# Shaping a nanobody against hemerythrin

The target is hemerythrin from *Desulfobaculum bizertense*. The binding site is a helical surface where exposed hydrophobic side chains lie among many acidic ones.

Target sequence: MSAKICWKDEYGLGVECIDEQHRQLVHFIRLMQDAYAKQDIHFLQKAVQDFSSLTEKHFKTEEQYMTRYAYPELEEHVEVHMECKLKAADFLSDGLFDGDMDVFRRLLAYASTWFITHISTADARFCAFMKQQMESEPLT

Starting nanobody: DVQLVESGGGLVQPGGSLRLSCAASESILSLNIMAWYRQGPGEQRELVAVINPRGSTEYADSVKGRFTISRDNAKNMVYLLMSNLRPEDTAVYYCNRLWRGPWGQGTQVTVSS

Folding the sequences together gives this model.
Amino acid sequence: MSAKICWKDEYGLGVECIDEQHRQLVHFIRLMQDAYAKQDIHFLQKAVQDFSSLTEKHFKTEEQYMTRYAYPELEEHVEVHMECKLKAADFLSDGLFDGDMDVFRRLLAYASTWFITHISTADARFCAFMKQQMESEPLT
Amino acid sequence: DVQLVESGGGLVQPGGSLRLSCAASESILSLNIMAWYRQGPGEQRELVAVINPRGSTEYADSVKGRFTISRDNAKNMVYLLMSNLRPEDTAVYYCNRLWRGPWGQGTQVTVSS
């Protein structure tokens, strides 16, 4: 069972590139929740593939910024991202693309909870670090 | 309790293959995501590959398609099969739980032209 996700201003971390990607991810999860409720399996299957691609792009963006700013918790953050990718692989092994609506339900519940927590904790710590670094090295 | 022993490193030519081994207790393997990390000269440690108790795997982009992580529950082993090795793969390789404890000594892999 998953609550309907929606973007809230409090999820904003103050780093535009990151916030834009977070808004896209949250919006996309909501689209998949709506498609699940309508039992629109074809849209849902396509949307999951697109969401996976968006998630990979987002993780790369974060890790690139963390590398650029020498973020001390980069290794820990990459571990969190890898754990998420492993969970996604488990859903594939459970028959995600066999049309099993229970597997879709479990994926959506996982994704909605995982991303809000990730944004509010791990990403928030990184964005606070990054803003502190930008203040210490003013723009040229 | 957290006893992880890496082995199998060595000197190899570019394009060669090598299999690293990690001995771990059954309780560690059955309860944890296992990972291989590497640290090259003057570089930060990099997460290379992960495997969960169910056998699902994921890889860093730098090694995807060339490295394979696997496990053998009967032997209490985790392996990293490295193929098509490149000089930039030169590093000390470490095995650990994803939510790591102490690091072992690692095993040195040197890819030299």
């Amino acid at each position: 069972m998953s609550a309907k996700i929606c973007w809230k201003d409090e999820y904003g971390l103050g780093v535009e590139c990151i916030d834009e990607q977070h808004r896209q991810l949250v919006h996309f999860i909501r689209l998949m929740q709506d498609a699940y409720a309508k039992q629109d399996i074809h849209f849902l299957q396509k949307a999951v593939q697109d969401f996976s691609s968006l998630t990979e792009k987002h993780f790369k963006t974060e890790e690139q910024y963390m590398t650029r700013y020498a973020y001390p918790e980069l290794e820990e953050h990459v571990e969190v991202h890898m754990e998420c990718k492993l969970k996604a692989a488990d859903f594939l092994s459970d028959g995600l693309f066999d049309g099993d609506m229970d597997v879709f339900r479990r994926l959506l519940a996982y994704a909605s909870t995982w991303f809000i927590t990730h944004i509010s904790t791990a990403d928030a710590r990184f964005c606070a670090f990054m803003k502190q670094q930008m203040e210490s090295e003013p723009l040229t | 309790d957290v006893q992880l022993v890496e082995s199998g490193g060595g000197l190899v030519q570019p394009g060669g293959s090598l299999r690293l081994s990690c001995a771990a207790s059954e309780s560690i393997l059955s309860l944890n995501i296992m990972a291989w990390y590497r640290q090259g000269p003057g570089e930060q440690r990099e997460l290379v590959a992960v495997i969960n108790p169910r056998g699902s795997t994921e890889y860093a982009d730098s090694v995807k398609g060339r490295f394979t992580i696997s496990r053998d529950n009967a032997k209490n082993m985790v392996y990293l099969l490295m193929s098509n090795l490149r000089p930039e793969d030169t590093a000390v390789y470490y095995c650990n739980r994803l939510w790591r404890g102490p690091w072992g000594q690692g095993t040195q892999v040197t890819v030299s032209s």

Numbering runs sequentially along each chain, not by an antibody scheme. Every structure here is predicted, and every outcome is inferred from those predictions rather than measured.

## The CDR loops along the target helix

Binder Ile33, in CDR1, rests against target Leu86. What happens with its isomer, I33L? Predicted binding is far weaker. The variant has no reliable pose to inspect, but since hydrophobicity hardly changes, the branching of the side chain probably matters.

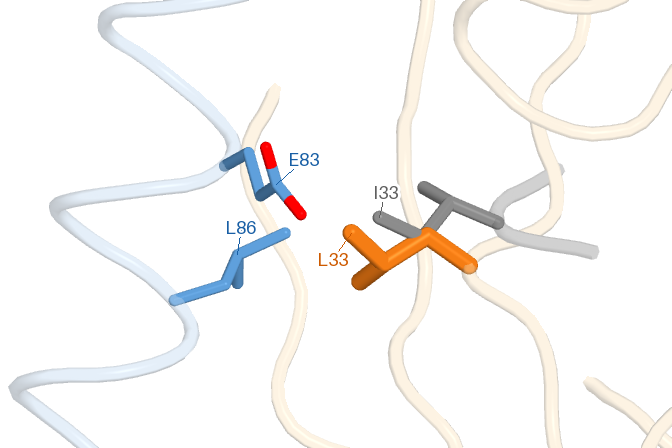
I33L beside target Glu83 and Leu86, with the old side chain gray, the new one orange and target residues blue. Here and below, any dashes link polar atoms that lie close in one sampled model; a bond that most other predictions lack is treated as absent in the text.

What does shrinking a CDR3 residue with W99S do? It is expected to enhance affinity, and this variant becomes the current lead. Binder Trp99 lay against target Val80 and Glu83. Serine instead hydrogen-bonds to target Glu79, while binder Leu98 gains contact with Glu83. A small polar group may suit these acidic surroundings better.

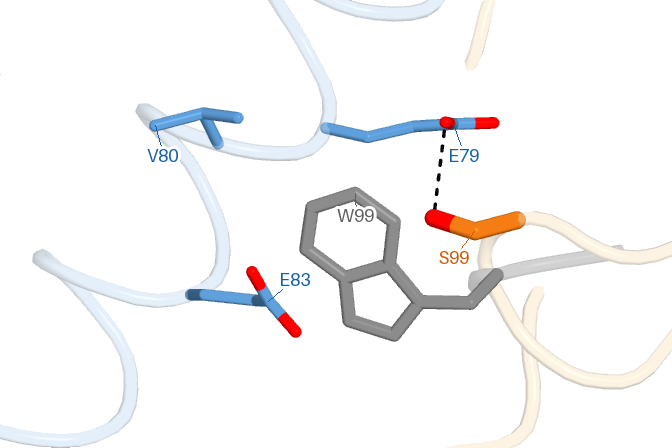
W99S with target Glu79, Val80 and Glu83.

How do I33W in CDR1 and N52L and T57E in CDR2 fare together? They greatly underperform in silico, leaving no dependable pose. Binder Ile33 and Asn52 both contacted target Leu86, which binder Thr57 only grazed, and Asn52 hydrogen-bonded to target Asp90. Added bulk, a lost polar group or the extra negative charge could each be responsible.

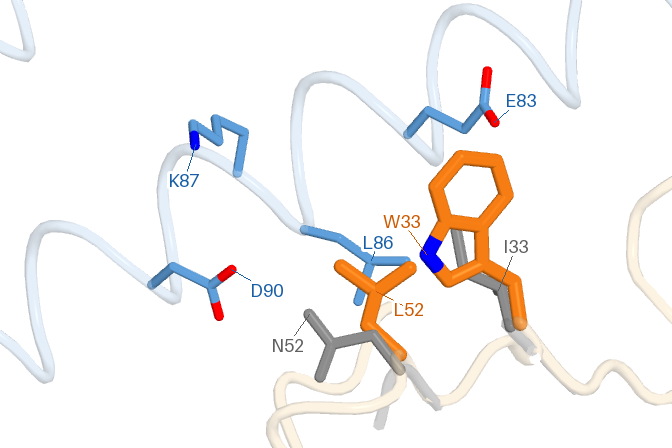
I33W and N52L laid onto the earlier pose, near target Glu83, Leu86, Lys87 and Asp90.

Back in CDR3, what about S99I? The change is expected to hurt. Isoleucine cannot keep serine's hydrogen bond to target Glu79 and finds no lasting contact of its own. Binder Arg100 gains salt bridges to target Glu75 and Glu76, apparently without making up the difference.

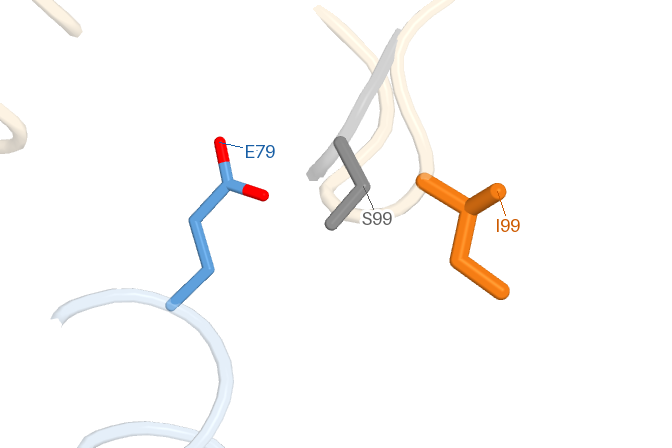
S99I beside target Glu79.

## CDR2 and the surface from target Met82 to Asp94

What follows from reversing a charge with R54E? Predicted binding weakens sharply, and no trustworthy pose emerges. Binder Arg54 formed salt bridges with target Asp90 and Asp94, and a glutamate would probably be repelled by both.

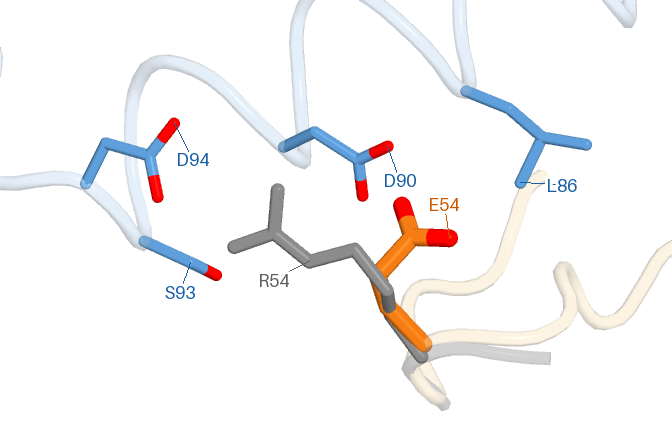
R54E laid onto the earlier pose, with target Leu86, Asp90, Ser93 and Asp94.

And the neighboring change, P53H? Predicted binding is about the same, so the current lead keeps proline. Neither residue touches the target consistently. A salt bridge from binder Arg45, in the framework, to target Glu75 disappears at no evident cost.

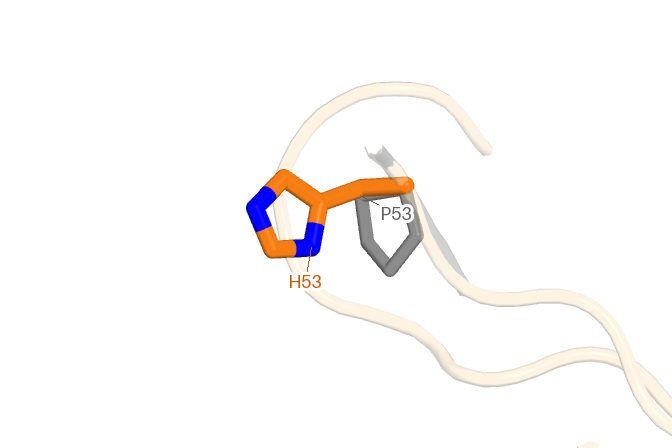
P53H, with no target residue close enough to draw.

Suppose one round rearranges the loop's charges with R54N, S56R and E58Q: what then? The modelled interface deteriorates badly. Binder Asn54 hydrogen-bonds to target Asp90 but cannot form arginine's salt bridges. Binder position 56 trades its hydrogen bond to Asp90 for one to target Ser93 and contact with Ala89. Binder Gln58 adds contact with target Met82, while binder Leu98 leaves target Glu83. A looser hold on the aspartates is a plausible cause, though no change is isolated.

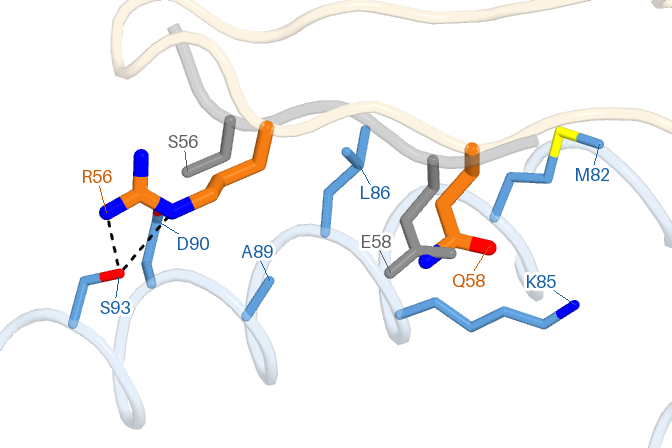
E58Q and S56R among target Met82, Lys85, Leu86, Ala89, Asp90 and Ser93.

How does E58L do alone? It is expected to reduce affinity. Leucine lies against target Lys85 and Leu86 as glutamate did, but offers no charge to complement the lysine. Elsewhere, binder Ile33 gains contact with target Glu83, binder Tyr37 loses its packing against target Glu75 and Glu79, and binder Arg45 loses its salt bridge. The cost may therefore be spread across the interface.

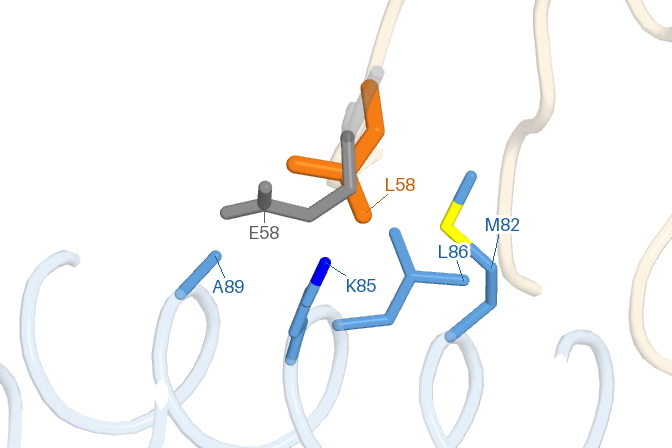
E58L with target Met82, Lys85, Leu86 and Ala89.

What does a larger hydrophobic side chain, V50F, bring? Predicted binding is much weaker. Both residues contact target Met82 and Leu86, but with phenylalanine present, binder Leu47 in the framework no longer packs against Met82. The ring likely crowds a patch that valine already fills.

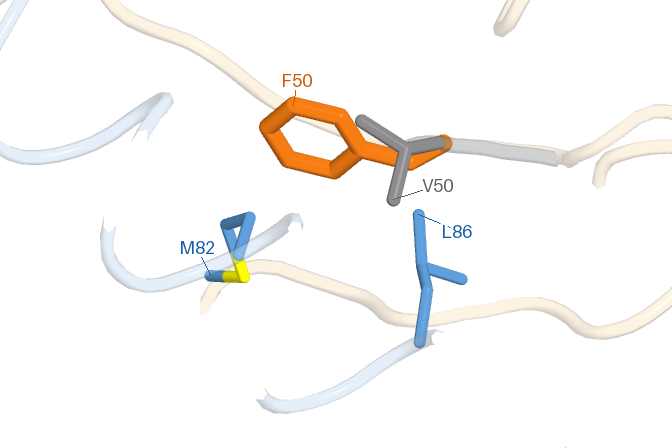
V50F against target Met82 and Leu86.

What if one positive residue replaces another, as in R54K? The variant performs about equally in silico, and the current lead retains arginine. Lysine still touches target Asp90 but forms a salt bridge only with Asp94. Set beside R54E, this suggests that positive charge matters more than the exact pairing.

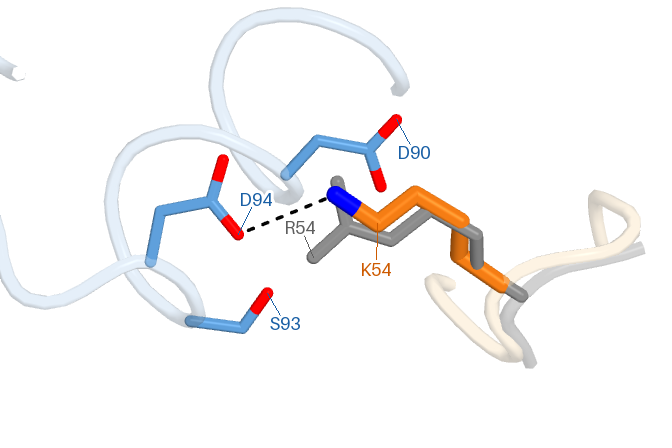
R54K near target Asp90, Ser93 and Asp94.

## CDR3, the target glutamates and the other loops

How do L29F and S30R in CDR1 combine with R100H in CDR3? The variant outperforms the current lead in silico, and all three changes are carried forward. Binder positions 29 and 30 make no persistent target contact before or after. Arg100 had none either, whereas binder His100 hydrogen-bonds to target Glu75. Binder Ser99 gives up its bond to target Glu79. This round alone cannot apportion the credit.

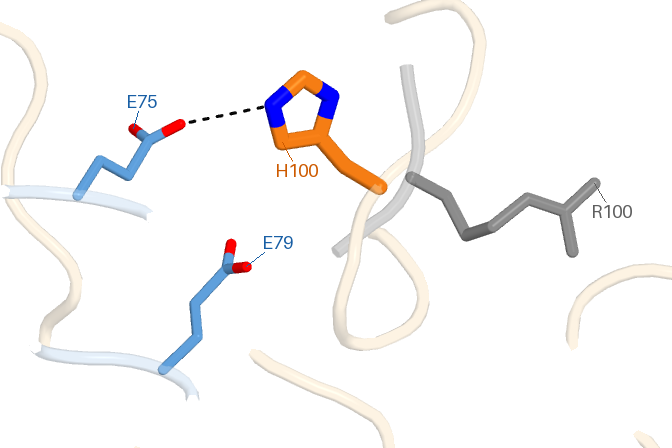
R100H with target Glu75 and Glu79.

What comes of N52K and Y59F in CDR2 with S99L in CDR3? They are expected to hurt severely, and the nanobody cannot be placed with confidence. Binder Asn52 hydrogen-bonded to target Asp90, while binder Tyr59 and Ser99 only brushed target Met82 and Glu79, respectively. Lysine may be too long despite its complementary charge, and leucine recalls S99I, but the effects cannot be separated.

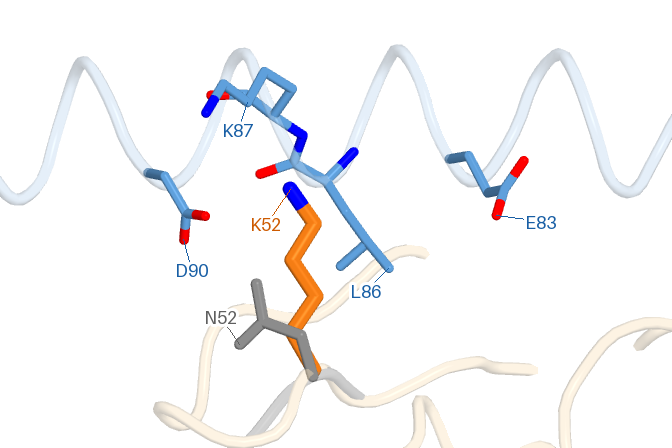
N52K laid onto the earlier pose, near target Glu83, Leu86, Lys87 and Asp90.

How does R54K fare alongside S56P and L98R? Predicted binding is far weaker, with no settled pose. Since R54K alone was neutral earlier, suspicion falls on its partners. Proline removes the hydroxyl of binder Ser56, a hydrogen-bonding partner of target Asp90. Arginine may not fit where binder Leu98 nestled against target Glu79 and Glu83.

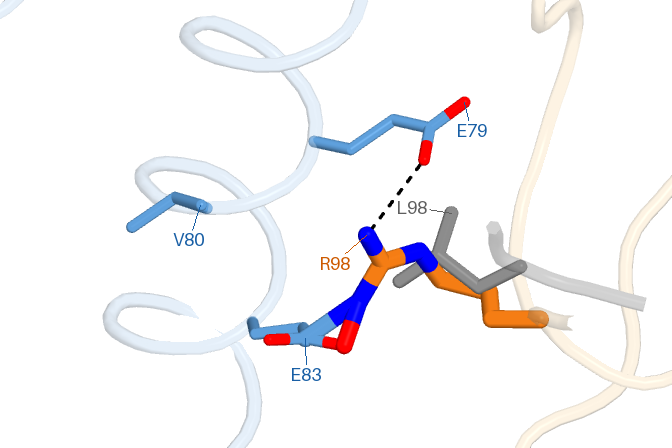
L98R beside target Glu79, Val80 and Glu83.

What about R54I, E58Y and S99H together? The modelled interface deteriorates greatly, and its geometry becomes uncertain. Isoleucine cannot make binder Arg54's salt bridges to target Asp90 and Asp94. Tyrosine adds bulk where binder Glu58 met target Lys85 and Leu86, as histidine does near target Glu79. Any of these could contribute.

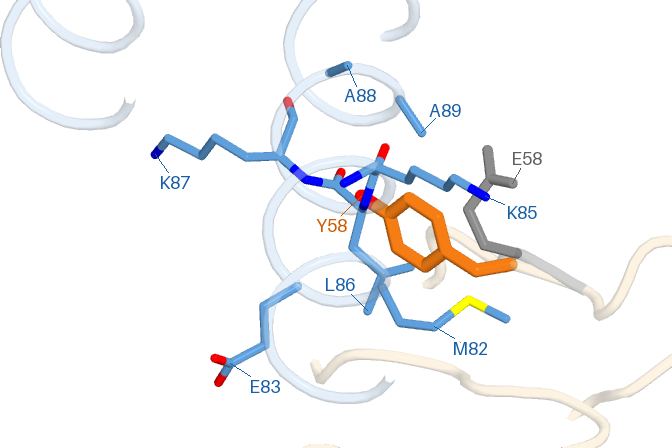
E58Y laid onto the earlier pose, with target residues including Met82, Lys85, Leu86 and Ala89.

What does H100R do while binder Phe29 and Arg30 stay in place? It is expected to reduce affinity, so histidine remains. Arginine replaces the hydrogen bond to target Glu75 with salt bridges to Glu75, Glu76 and Glu79, while binder Arg45 loses its own bridge to Glu75. The arginines may compete, but that same loss was harmless with P53H, so the contacts do not fully explain the preference for histidine.

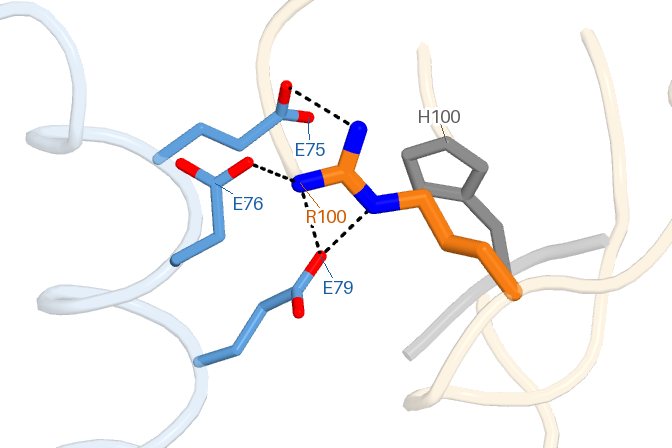
H100R with target Glu75, Glu76 and Glu79.

## The whole interface

The best design carries L29F, S30R, W99S and R100H, and its predicted binding is far stronger than that of the starting nanobody.

Final sequence: DVQLVESGGGLVQPGGSLRLSCAASESIFRLNIMAWYRQGPGEQRELVAVINPRGSTEYADSVKGRFTISRDNAKNMVYLLMSNLRPEDTAVYYCNRLSHGPWGQGTQVTVSS

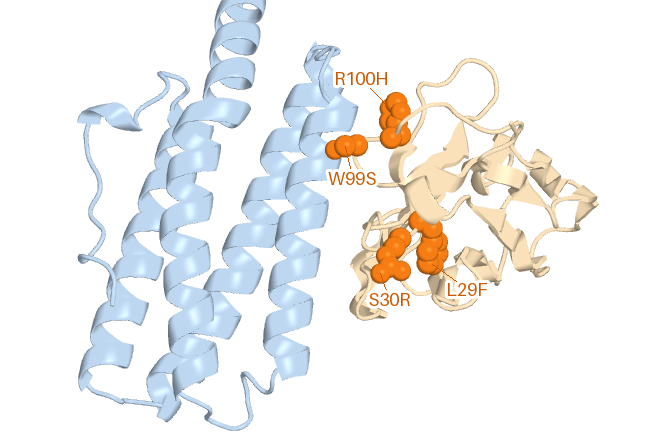
The final complex, with the target pale blue, the binder pale orange and side chains that differ from the start as orange spheres.

What, then, does this target want? The predictions favor closely fitted aliphatic side chains, binder Ile33, Leu47 and Val50, over the patch formed by target Met82 and Leu86, with binder Glu58 beside target Lys85. Around target Asp90 and Asp94, they favor arginine or lysine at binder position 54, with the compact hydrogen-bonding residues at 52 and 56 retained.

Along target Glu75, Glu79 and Glu83, the preferred CDR3 has Leu98, a small polar Ser99 and His100, supported by framework Tyr37 and Arg45. Binder Asp61 and Lys64 also pair with target Lys60 and Glu56, respectively.

On the binder, the predictions argue against reshaping Ile33, enlarging Val50, placing an acid at 54 or leucine at 58, and putting bulky hydrophobic groups at 99. They also disfavor arginine at 100: even on this acidic surface, additional salt bridges need not mean stronger predicted binding.